The starting design is a 112-residue nanobody modelled against a DUF1579 domain-containing protein from Legionella. Every structure and binding outcome here is a computational prediction, and none has been measured.

The target sequence: MIRFLFAAQMLMCLINNVSALPWYHQSYKIQKSLSHTIAKPQAQQLNFSGIWEGECDNNPAVDITIKQDGTQFRISYGFMEEQYELGEIKSNSSSNSNETKLNTTTVRWSNDYSALIFINTDFFVNQAGSLNVFFSKVTMTLMGSQLLIKGHYYHSDGSIDDVNEDVISCVYHHK

The starting nanobody: EVQLVESGGGLVQAGGSLRLSCVASGISSSIYNAAWYRQPPGNERDWVATIRGFLPSYADSVKGRFTVSRDNAKNTLYLQMNSLEPEDTATYYCWDFDRRIWGQGTLVTVSS

Backbone model:
Amino acid sequence: MIRFLFAAQMLMCLINNVSALPWYHQSYKIQKSLSHTIAKPQAQQLNFSGIWEGECDNNPAVDITIKQDGTQFRISYGFMEEQYELGEIKSNSSSNSNETKLNTTTVRWSNDYSALIFINTDFFVNQAGSLNVFFSKVTMTLMGSQLLIKGHYYHSDGSIDDVNEDVISCVYHHK
Amino acid sequence: EVQLVESGGGLVQAGGSLRLSCVASGISSSIYNAAWYRQPPGNERDWVATIRGFLPSYADSVKGRFTVSRDNAKNTLYLQMNSLEPEDTATYYCWDFDRRIWGQGTLVTVSS
């Protein structure tokens, strides 16, 4: 009984919902970490620019072309081109009669400026209110003359029992 | 109303090439995380290739012969298949990871 009351009290703190909502109390914990993210511009030592050929998980990869100029980062592959402003957060939404998508994308340096980190989050909601969630973290580094890219991809329908992870590792060389 | 429709399948001789397309309709945003699977006659559906953003990956059996790509302006995923072998005979399906939907499939038959 006492063991249950202890668990119930911890659950009540969670049921009070204020601590369970991610947008809830932004405040003091987020504010303390803010000083680490308000970085003075530093001279970027790593430049990923180049035409790269390589493989992912020992499979041939499509060539990628990177153009990095200051905070502008462009990556081209096949018929595709993506452009990022390093350190910015872009949010987009789209909707039609079948679905709504919310997307957040950012590309930023690691704290020691040794890597670029690509963060992407997608929320898909269909008309019935079913949720599909996608998270990705892609890390890009240079090791000598090699470009190393590692991607972590997570999918969920929002339930704790339906979380899928996939990992892709790529090694590229100058073409 | 969201649909994926594969096309480009057909009969081809060994050593030949085909390009499969997967066109998405009813979507509010482009295909970004997708894969190709194939189902040989009388067998289970096997993974062929995945593209996640700009990162592709391939099954060992298709390395160096197949290339996955996409064109967001056309809402289309592609599978370029070169140096086809009789063992590549299968119905090919596209899969959208974000939406968790399959296409209806397109048949590829490779004759010796």
């Amino acid at each position: 009984m006492i063991r249950f009351l202890f668990a119930a009290q911890m659950l009540m703190c969670l049921i009070n919902n204020v601590s369970a909502l991610p947008w809830y109390h932004q405040s003091y914990k987020i504010q303390k970490s803010l000083s680490h993210t308000i970085a003075k511009p530093q001279a970027q030592q790593l430049n990923f620019s180049g035409i790269w050929e390589g493989e992912c998980d020992n499979n041939p990869a499509v060539d990628i072309t990177i153009k990095q100029d200051g905070t502008q980062f462009r990556i081209s592959y096949g018929f595709m081109e993506e452009q990022y402003e390093l350190g910015e957060i872009k949010s987009n939404s789209s909707s039609n009669s079948n679905e709504t998508k919310l997307n957040t994308t950012t590309v930023r340096w690691s704290n020691d400026y040794s890597a670029l980190i690509f963060i992407n989050t997608d929320f898909f909601v269909n008309q019935a209110g079913s949720l599909n969630v996608f998270f990705s973290k892609v890390t890009m580094t240079l090791m000598g003359s090699q470009l190393l890219i590692k991607g972590h991809y997570y999918h969920s329908d929002g339930s704790i029992d339906d979380v899928n992870e996939d990992v892709i590792s790529c090694v590229y060389h100058h073409k | 109303e969201v649909q994926l429709v594969e096309s480009g399948g057909g009969l081809v001789q060994a050593g030949g090439s085909l390009r499969l397309s997967c066109v998405a309709s009813g979507i509010s945003s482009s295909i970004y995380n997708a894969a190709w699977y194939r189902q040989p006659p009388g067998n289970e559906r096997d993974w062929v290739a995945t593209i996640r953003g700009f990162l592709p990956s391939y099954a060992d059996s298709v390395k160096g012969r197949f290339t996955v790509s996409r064109d967001n302006a056309k809402n289309t995923l592609y599978l370029q298949m070169n140096s086809l072998e009789p063992e590549d005979t299968a119905t090919y399906y596209c899969w959208d990871f974000d939406r968790r939907i399959w296409g209806q499939g397109t048949l590829v038959t490779v004759s010796s």

Residues are numbered sequentially along each chain, with no antibody numbering scheme. The nanobody meets a surface made largely of strands, using all three binding loops and some framework. In CDR1, G26, I27 and S28 hydrogen-bond to the target's stretch from S94 to E99. In CDR2, F54 and L55 lie against hydrophobic target residues including I75, V138 and I149, while R52 forms a salt bridge with the target's D166. In CDR3, R99 and R100 pair with the target's E99 and D162, and D98 sits near the like-charged target residue D122.

Each round alters the parent sequence, meaning the best design so far, and is judged against it. Changes always refer to nanobody residues.

What happens with S28→Q + S57→L? The modelled interface deteriorates. In the parent, S28 hydrogen-bonds to the target's S94 and E99 through both backbone and side chain, while S57 in CDR2 only grazes the target's D57, N59 and I168. Both replacements are bulkier, and either could be responsible. The variant has no reliable placement, so its contacts cannot be read.

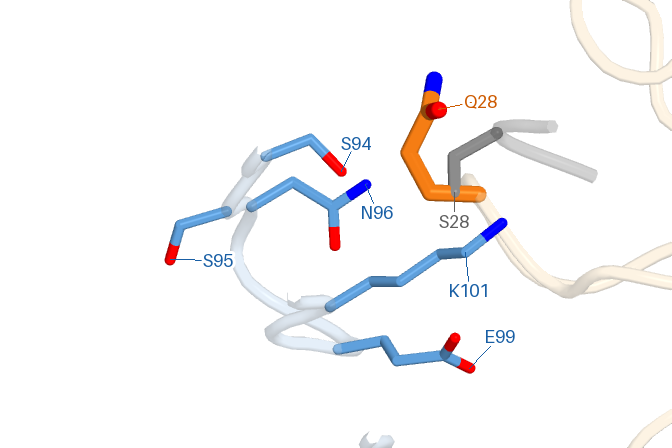
S28→Q beside target residues S94, S95, N96, E99 and K101, with the old side chain gray, the new one orange and the target blue. These views use one predicted model apiece and draw its polar contacts as dashes; the discussion ignores those that don't recur across predictions.

How does L55→T fare? It is computed to be unfavorable, and the model cannot place the nanobody with confidence. Leucine at this CDR2 position rests against the target's V138 and I149. Threonine is shorter and carries a hydroxyl, so it probably fills this greasy site less well.

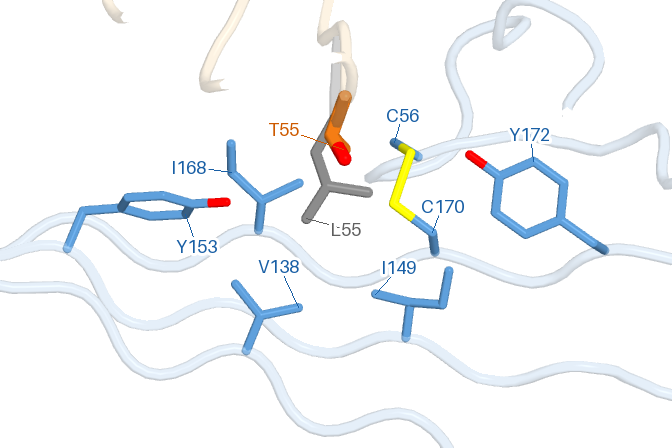
L55→T laid onto the earlier design's pose, with target residues including V138, I149, Y153 and I168.

What about S57→T + Y58→S in CDR2? The modelled interface improves. Where serine made only glancing contact, T57 hydrogen-bonds to the target's D57 and lies against I168, plausibly helped by its extra methyl group. S58 gives up tyrosine's packing against the target's N59 and P60, but keeps the backbone hydrogen bond to N59 and adds one from its side chain. Nearby, L55 trades the target's V138 for Y153 and C170. The credit belongs to the pair, and both changes enter the parent sequence.

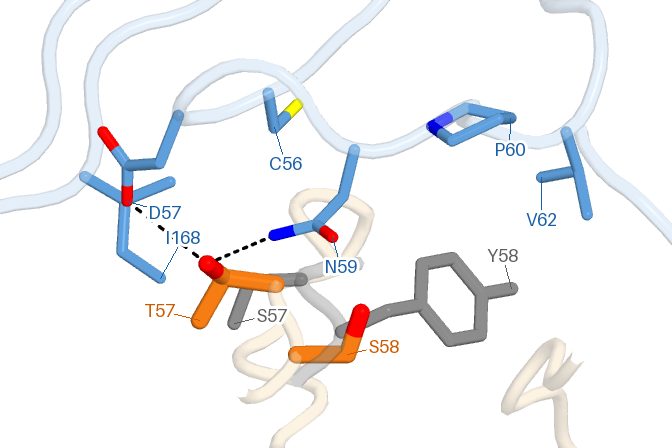
S57→T + Y58→S among target residues C56, D57, N59, P60, V62 and I168.

Does G53→A + S58→N make a difference? The computed outcome is about the same, so the parent stays. Alanine at CDR2 position 53 skims the target's Y77 just as glycine does. N58 loses serine's hydrogen bonds to the target's N59, and T57 loses its bond to D57 while gaining contact with C56. Those particular bonds therefore seem dispensable in this setting.

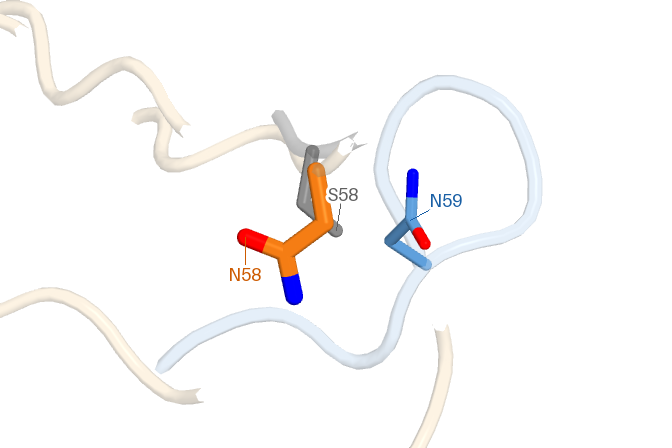
S58→N next to the target's N59.

What does S28→D do alone? The modelled interface deteriorates sharply, leaving no trustworthy pose. Serine's hydroxyl can donate a hydrogen bond to the target's acidic E99. Aspartate normally cannot, and it brings a negative charge of its own. Lost bonding and repulsion are a likely explanation.

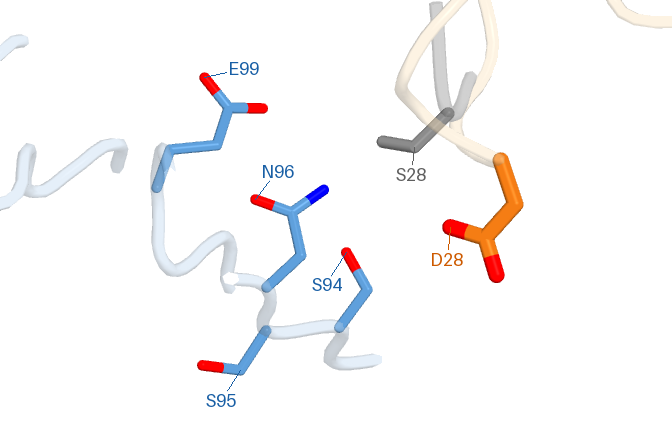
S28→D with target residues S94, S95, N96 and E99.

And S28→G + F97→Y? This pair is computed to be strongly unfavorable, with the nanobody's position left uncertain. Glycine removes the hydroxyl that bonds to the target's S94 and E99, and it makes the loop more flexible. F97 in CDR3 only brushes the target's H155. Position 28 is the more obvious suspect, but the tyrosine cannot be cleared.

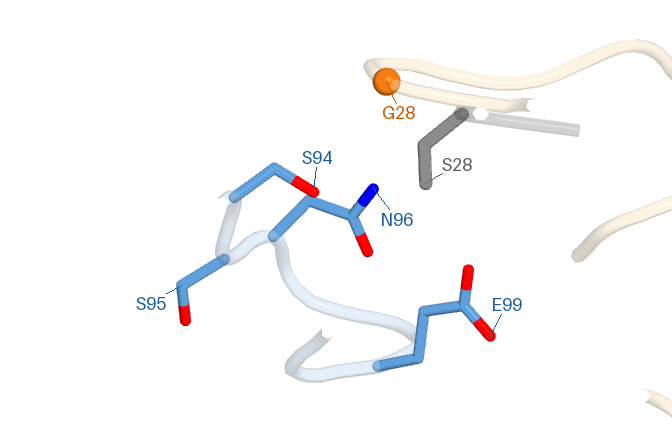
S28→G with target residues S94, S95, N96 and E99.

How does the target take N33→F + G53→V? The modelled interface gets worse. F33 in CDR1 touches the target's F134, as asparagine already does, and V53 swaps a faint contact with Y77 for faint ones with S136, V138 and Y153. Elsewhere, the nanobody's Y32 loses its hydrogen bond to the target's E82, and L55 leaves C170. Despite new contacts with the target's V62 and F79, the added bulk seems to shift the fit without improving it.

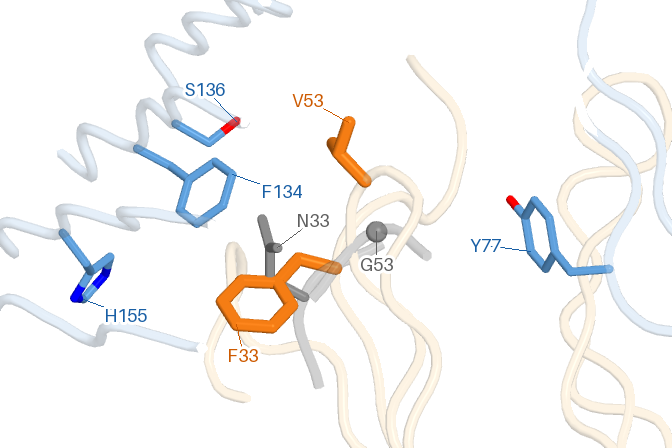
N33→F + G53→V near target residues Y77, F134, S136 and H155.

What comes of L55→F? The change is computed to be unfavorable. Leucine now contacts the target's I149, Y153, I168 and C170. Phenylalanine keeps only I149 of these and picks up V138, while the neighboring T57 loses its hydrogen bond to the target's D57. With threonine also doing worse, the site appears to favor leucine's size and branched shape as well as its hydrophobicity.

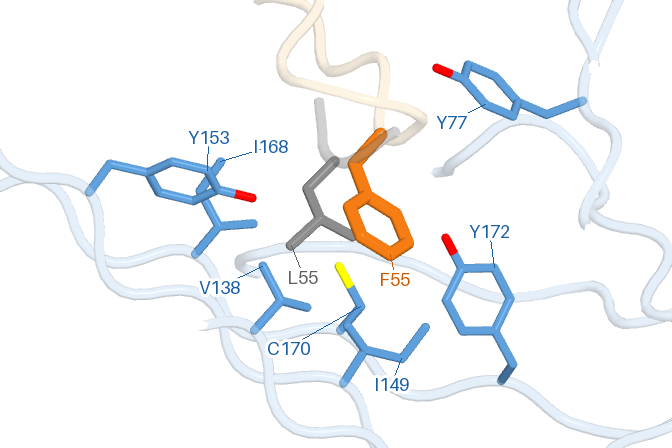
L55→F among target residues including V138, I149, Y153, I168 and C170.

Where does S28→Q + N33→V lead? The modelled interface deteriorates badly, and no dependable pose emerges. Glutamine can form hydrogen bonds, but it may be too long for serine's snug position against the target's S94 and E99. Valine also replaces a polar side chain beside the target's F134. The effects of these two CDR1 changes cannot be separated.

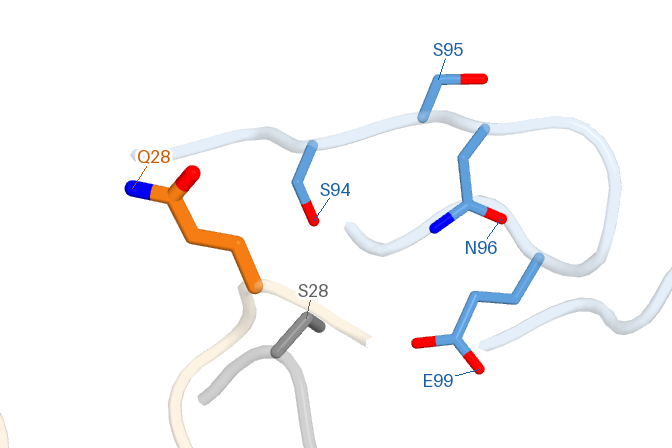
S28→Q with target residues S94, S95, N96 and E99.

What is the effect of R52→K + F54→I? The result is computed to be unfavorable, and the placement is unclear. In the parent, R52 pairs with the target's D166 and lies along Y153 and I168, while F54 nestles among I75, Y77, M140 and I149. Lysine keeps the charge but lacks arginine's flat end, and isoleucine stays hydrophobic but lacks the ring. Shape may matter at either position.

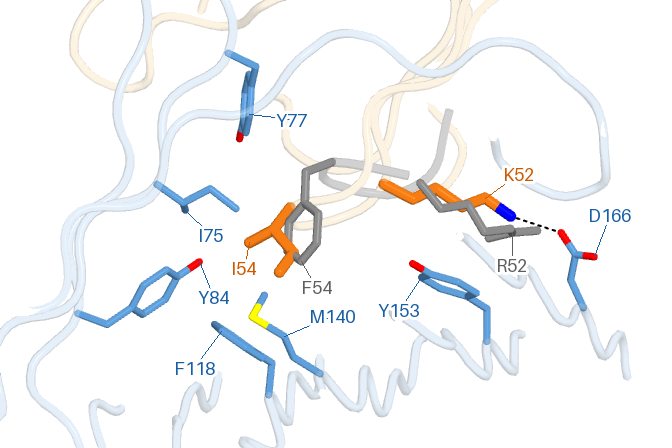
R52→K + F54→I with target residues including I75, Y77, F118, M140, Y153 and D166.

How about G53→I + R99→K? The modelled interface is much poorer, with no settled pose to inspect. Isoleucine may crowd the space near the target's Y77, where alanine seems tolerated. In CDR3, lysine might not reproduce arginine's salt bridge to the target's E99 together with its contact with F124. Either change could account for the decline.

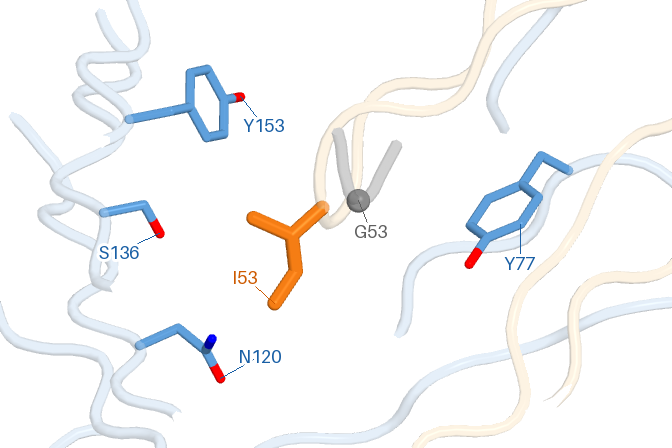
G53→I near target residues Y77, N120, S136 and Y153.

What follows from S58→Y + D98→Y? The pair is computed to be highly unfavorable, and the model finds no convincing arrangement. Position 58 returns to its starting tyrosine, giving up serine's side-chain bond to the target's N59. Replacing D98 removes a negative charge near the target's D122, which sounds helpful, but it puts a large ring where aspartate touches F124 and makes a backbone hydrogen bond to N132. Any electrostatic relief may be outweighed by bulk at either site.

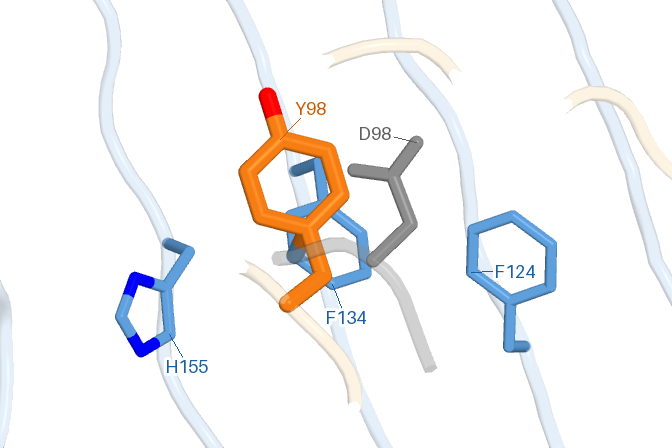
D98→Y beside target residues F124, F134 and H155.

What does N33→D + S58→D bring? The modelled interface deteriorates, and the nanobody adopts a different pose. N33's contact with the target's F134 and S58's bonds to N59 are gone, and neither aspartate finds a lasting partner. The target has acidic residues in both regions, D122 and D57, so repulsion is a plausible cause.

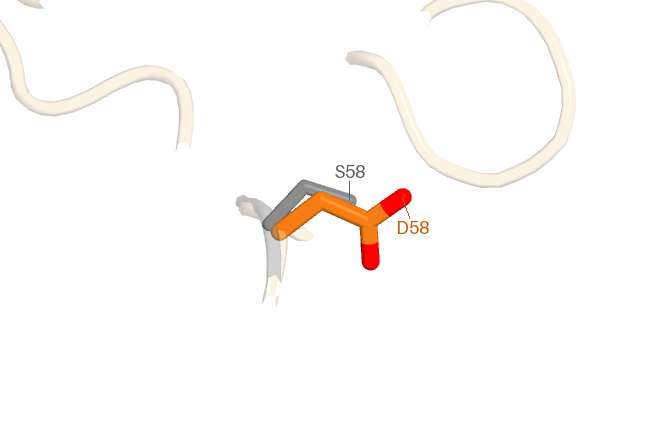
S58→D, with the old binder laid onto the new pose and no target residue close enough to draw.

How does S30→G in CDR1 turn out? It is computed to be favorable and joins the parent sequence. Neither serine nor glycine makes steady contact with the target here, and the nanobody's Y32 actually loses its hydrogen bond to the target's E82. The contacts do not explain the gain, although glycine may let the loop bend more comfortably.

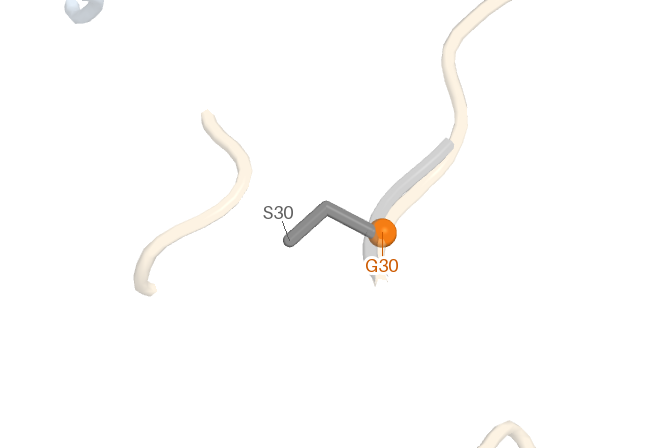
S30→G, with no target residue close enough to draw.

On this parent, what does S28→G + S58→Y do? The modelled interface deteriorates steeply, and its geometry is too uncertain to describe. Position 28 again loses the hydroxyl that engages the target's S94 and E99, while tyrosine enlarges a residue whose backbone bonds to N59. Each change has already appeared in a strongly unfavorable pair, but neither has been tried alone.

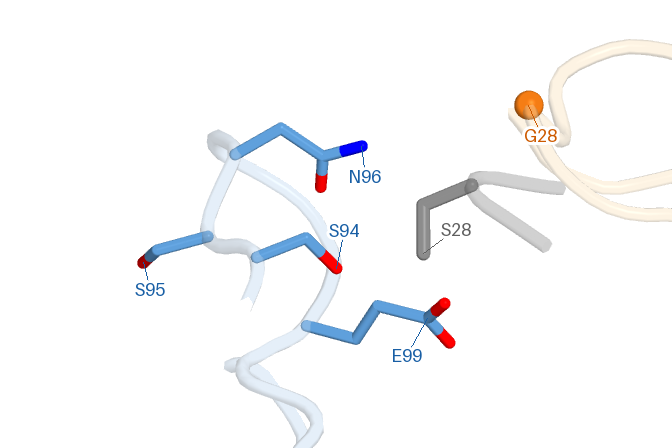
S28→G with target residues S94, S95, N96 and E99.

How does S28→D behave with G30 in place? It is again computed to be strongly unfavorable. This time there is a pose to examine: D28 only grazes the target's S94 and N96, and serine's hydrogen bonds to S94 and E99 have vanished. The neighboring I27 also loses its backbone bond to the target's N96. New contacts elsewhere, including R100 bonding to the target's H155, do not compensate. Serine seems to hold this part of CDR1 against the target.

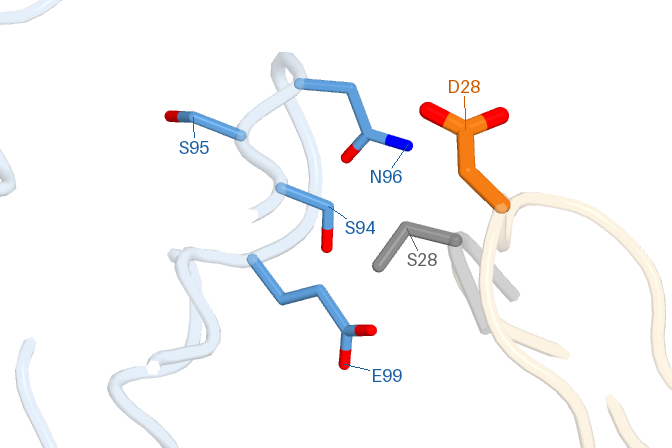
S28→D with target residues S94, S95, N96 and E99.

What happens with N33→R + P56→I? The modelled interface improves greatly, and both changes are kept. R33 retains the contact with the target's F134 and adds a salt bridge to D122, the acid near the nanobody's D98. In CDR2, proline rests against the target's C56 and A61, whereas I56 lies against V62, Y77 and F79 and makes a backbone-to-backbone hydrogen bond with V62. Proline has no backbone NH to donate, so replacing it may permit this strand-like pairing. The nanobody's I51 and W47 also reach the target's F79 and N59, respectively, though F54 leaves I149. Both changes make chemical sense, but their shares of the gain are unknown.

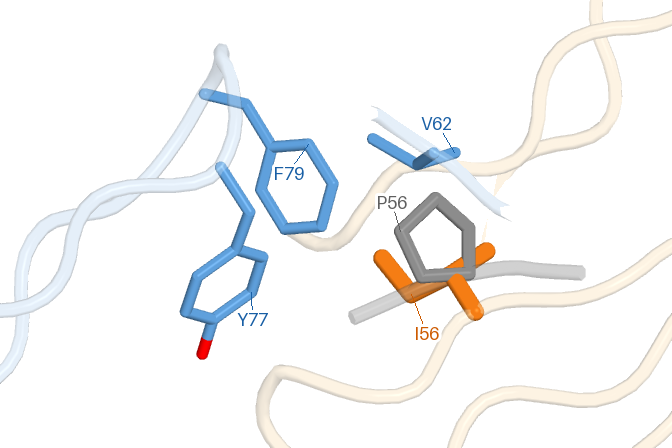
P56→I with target residues V62, Y77 and F79, with the old binder laid onto the new pose.

The best design overall carries S30→G + N33→R + P56→I + S57→T + Y58→S. Its predicted interface is confident and far better than the starting one.

Its sequence: EVQLVESGGGLVQAGGSLRLSCVASGISSGIYRAAWYRQPPGNERDWVATIRGFLITSADSVKGRFTVSRDNAKNTLYLQMNSLEPEDTATYYCWDFDRRIWGQGTLVTVSS

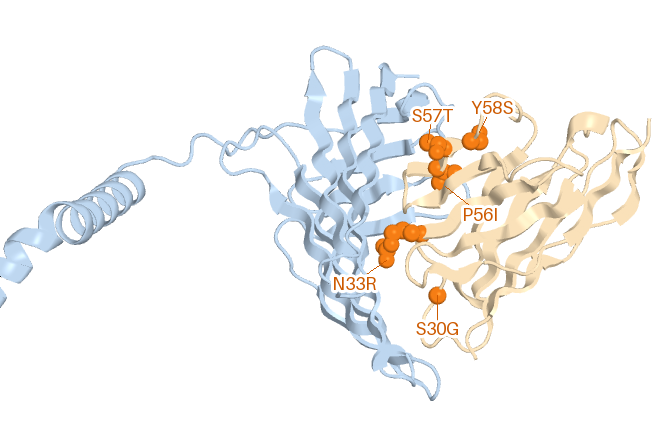
The whole final complex, with the target pale blue, the nanobody pale orange and the side chains that differ from the start as orange spheres.

For this target, the predictions favor a small hydrogen-bond donor at nanobody position 28, where serine engages the target's S94 and E99. Aspartate there is strongly unfavorable even alone, and glutamine and glycine appear only in unfavorable pairs. Glycine is preferred to serine at position 30, for reasons the contacts leave open.

In CDR2, they favor hydrophobic side chains of the right shape: F54 against the target's I75, Y77, F118 and M140, L55 against I149, C170 and Y172, and I56 against V62, Y77 and F79. Leucine at 55 outperforms both threonine and phenylalanine. Modest polar residues suit positions 57 and 58, where T57 ends up against the target's C56 and A61 and S58 bonds to P60 through the backbone. Position 53 is safest kept small, though that evidence comes from paired changes.

Finally, the predictions favor arginines facing the target's acids: R33 with D122, R52 with D166, R99 with E99 and R100 with D162. They argue against adding negative charge to this face, and they give no support for treating lysine as a substitute for arginine.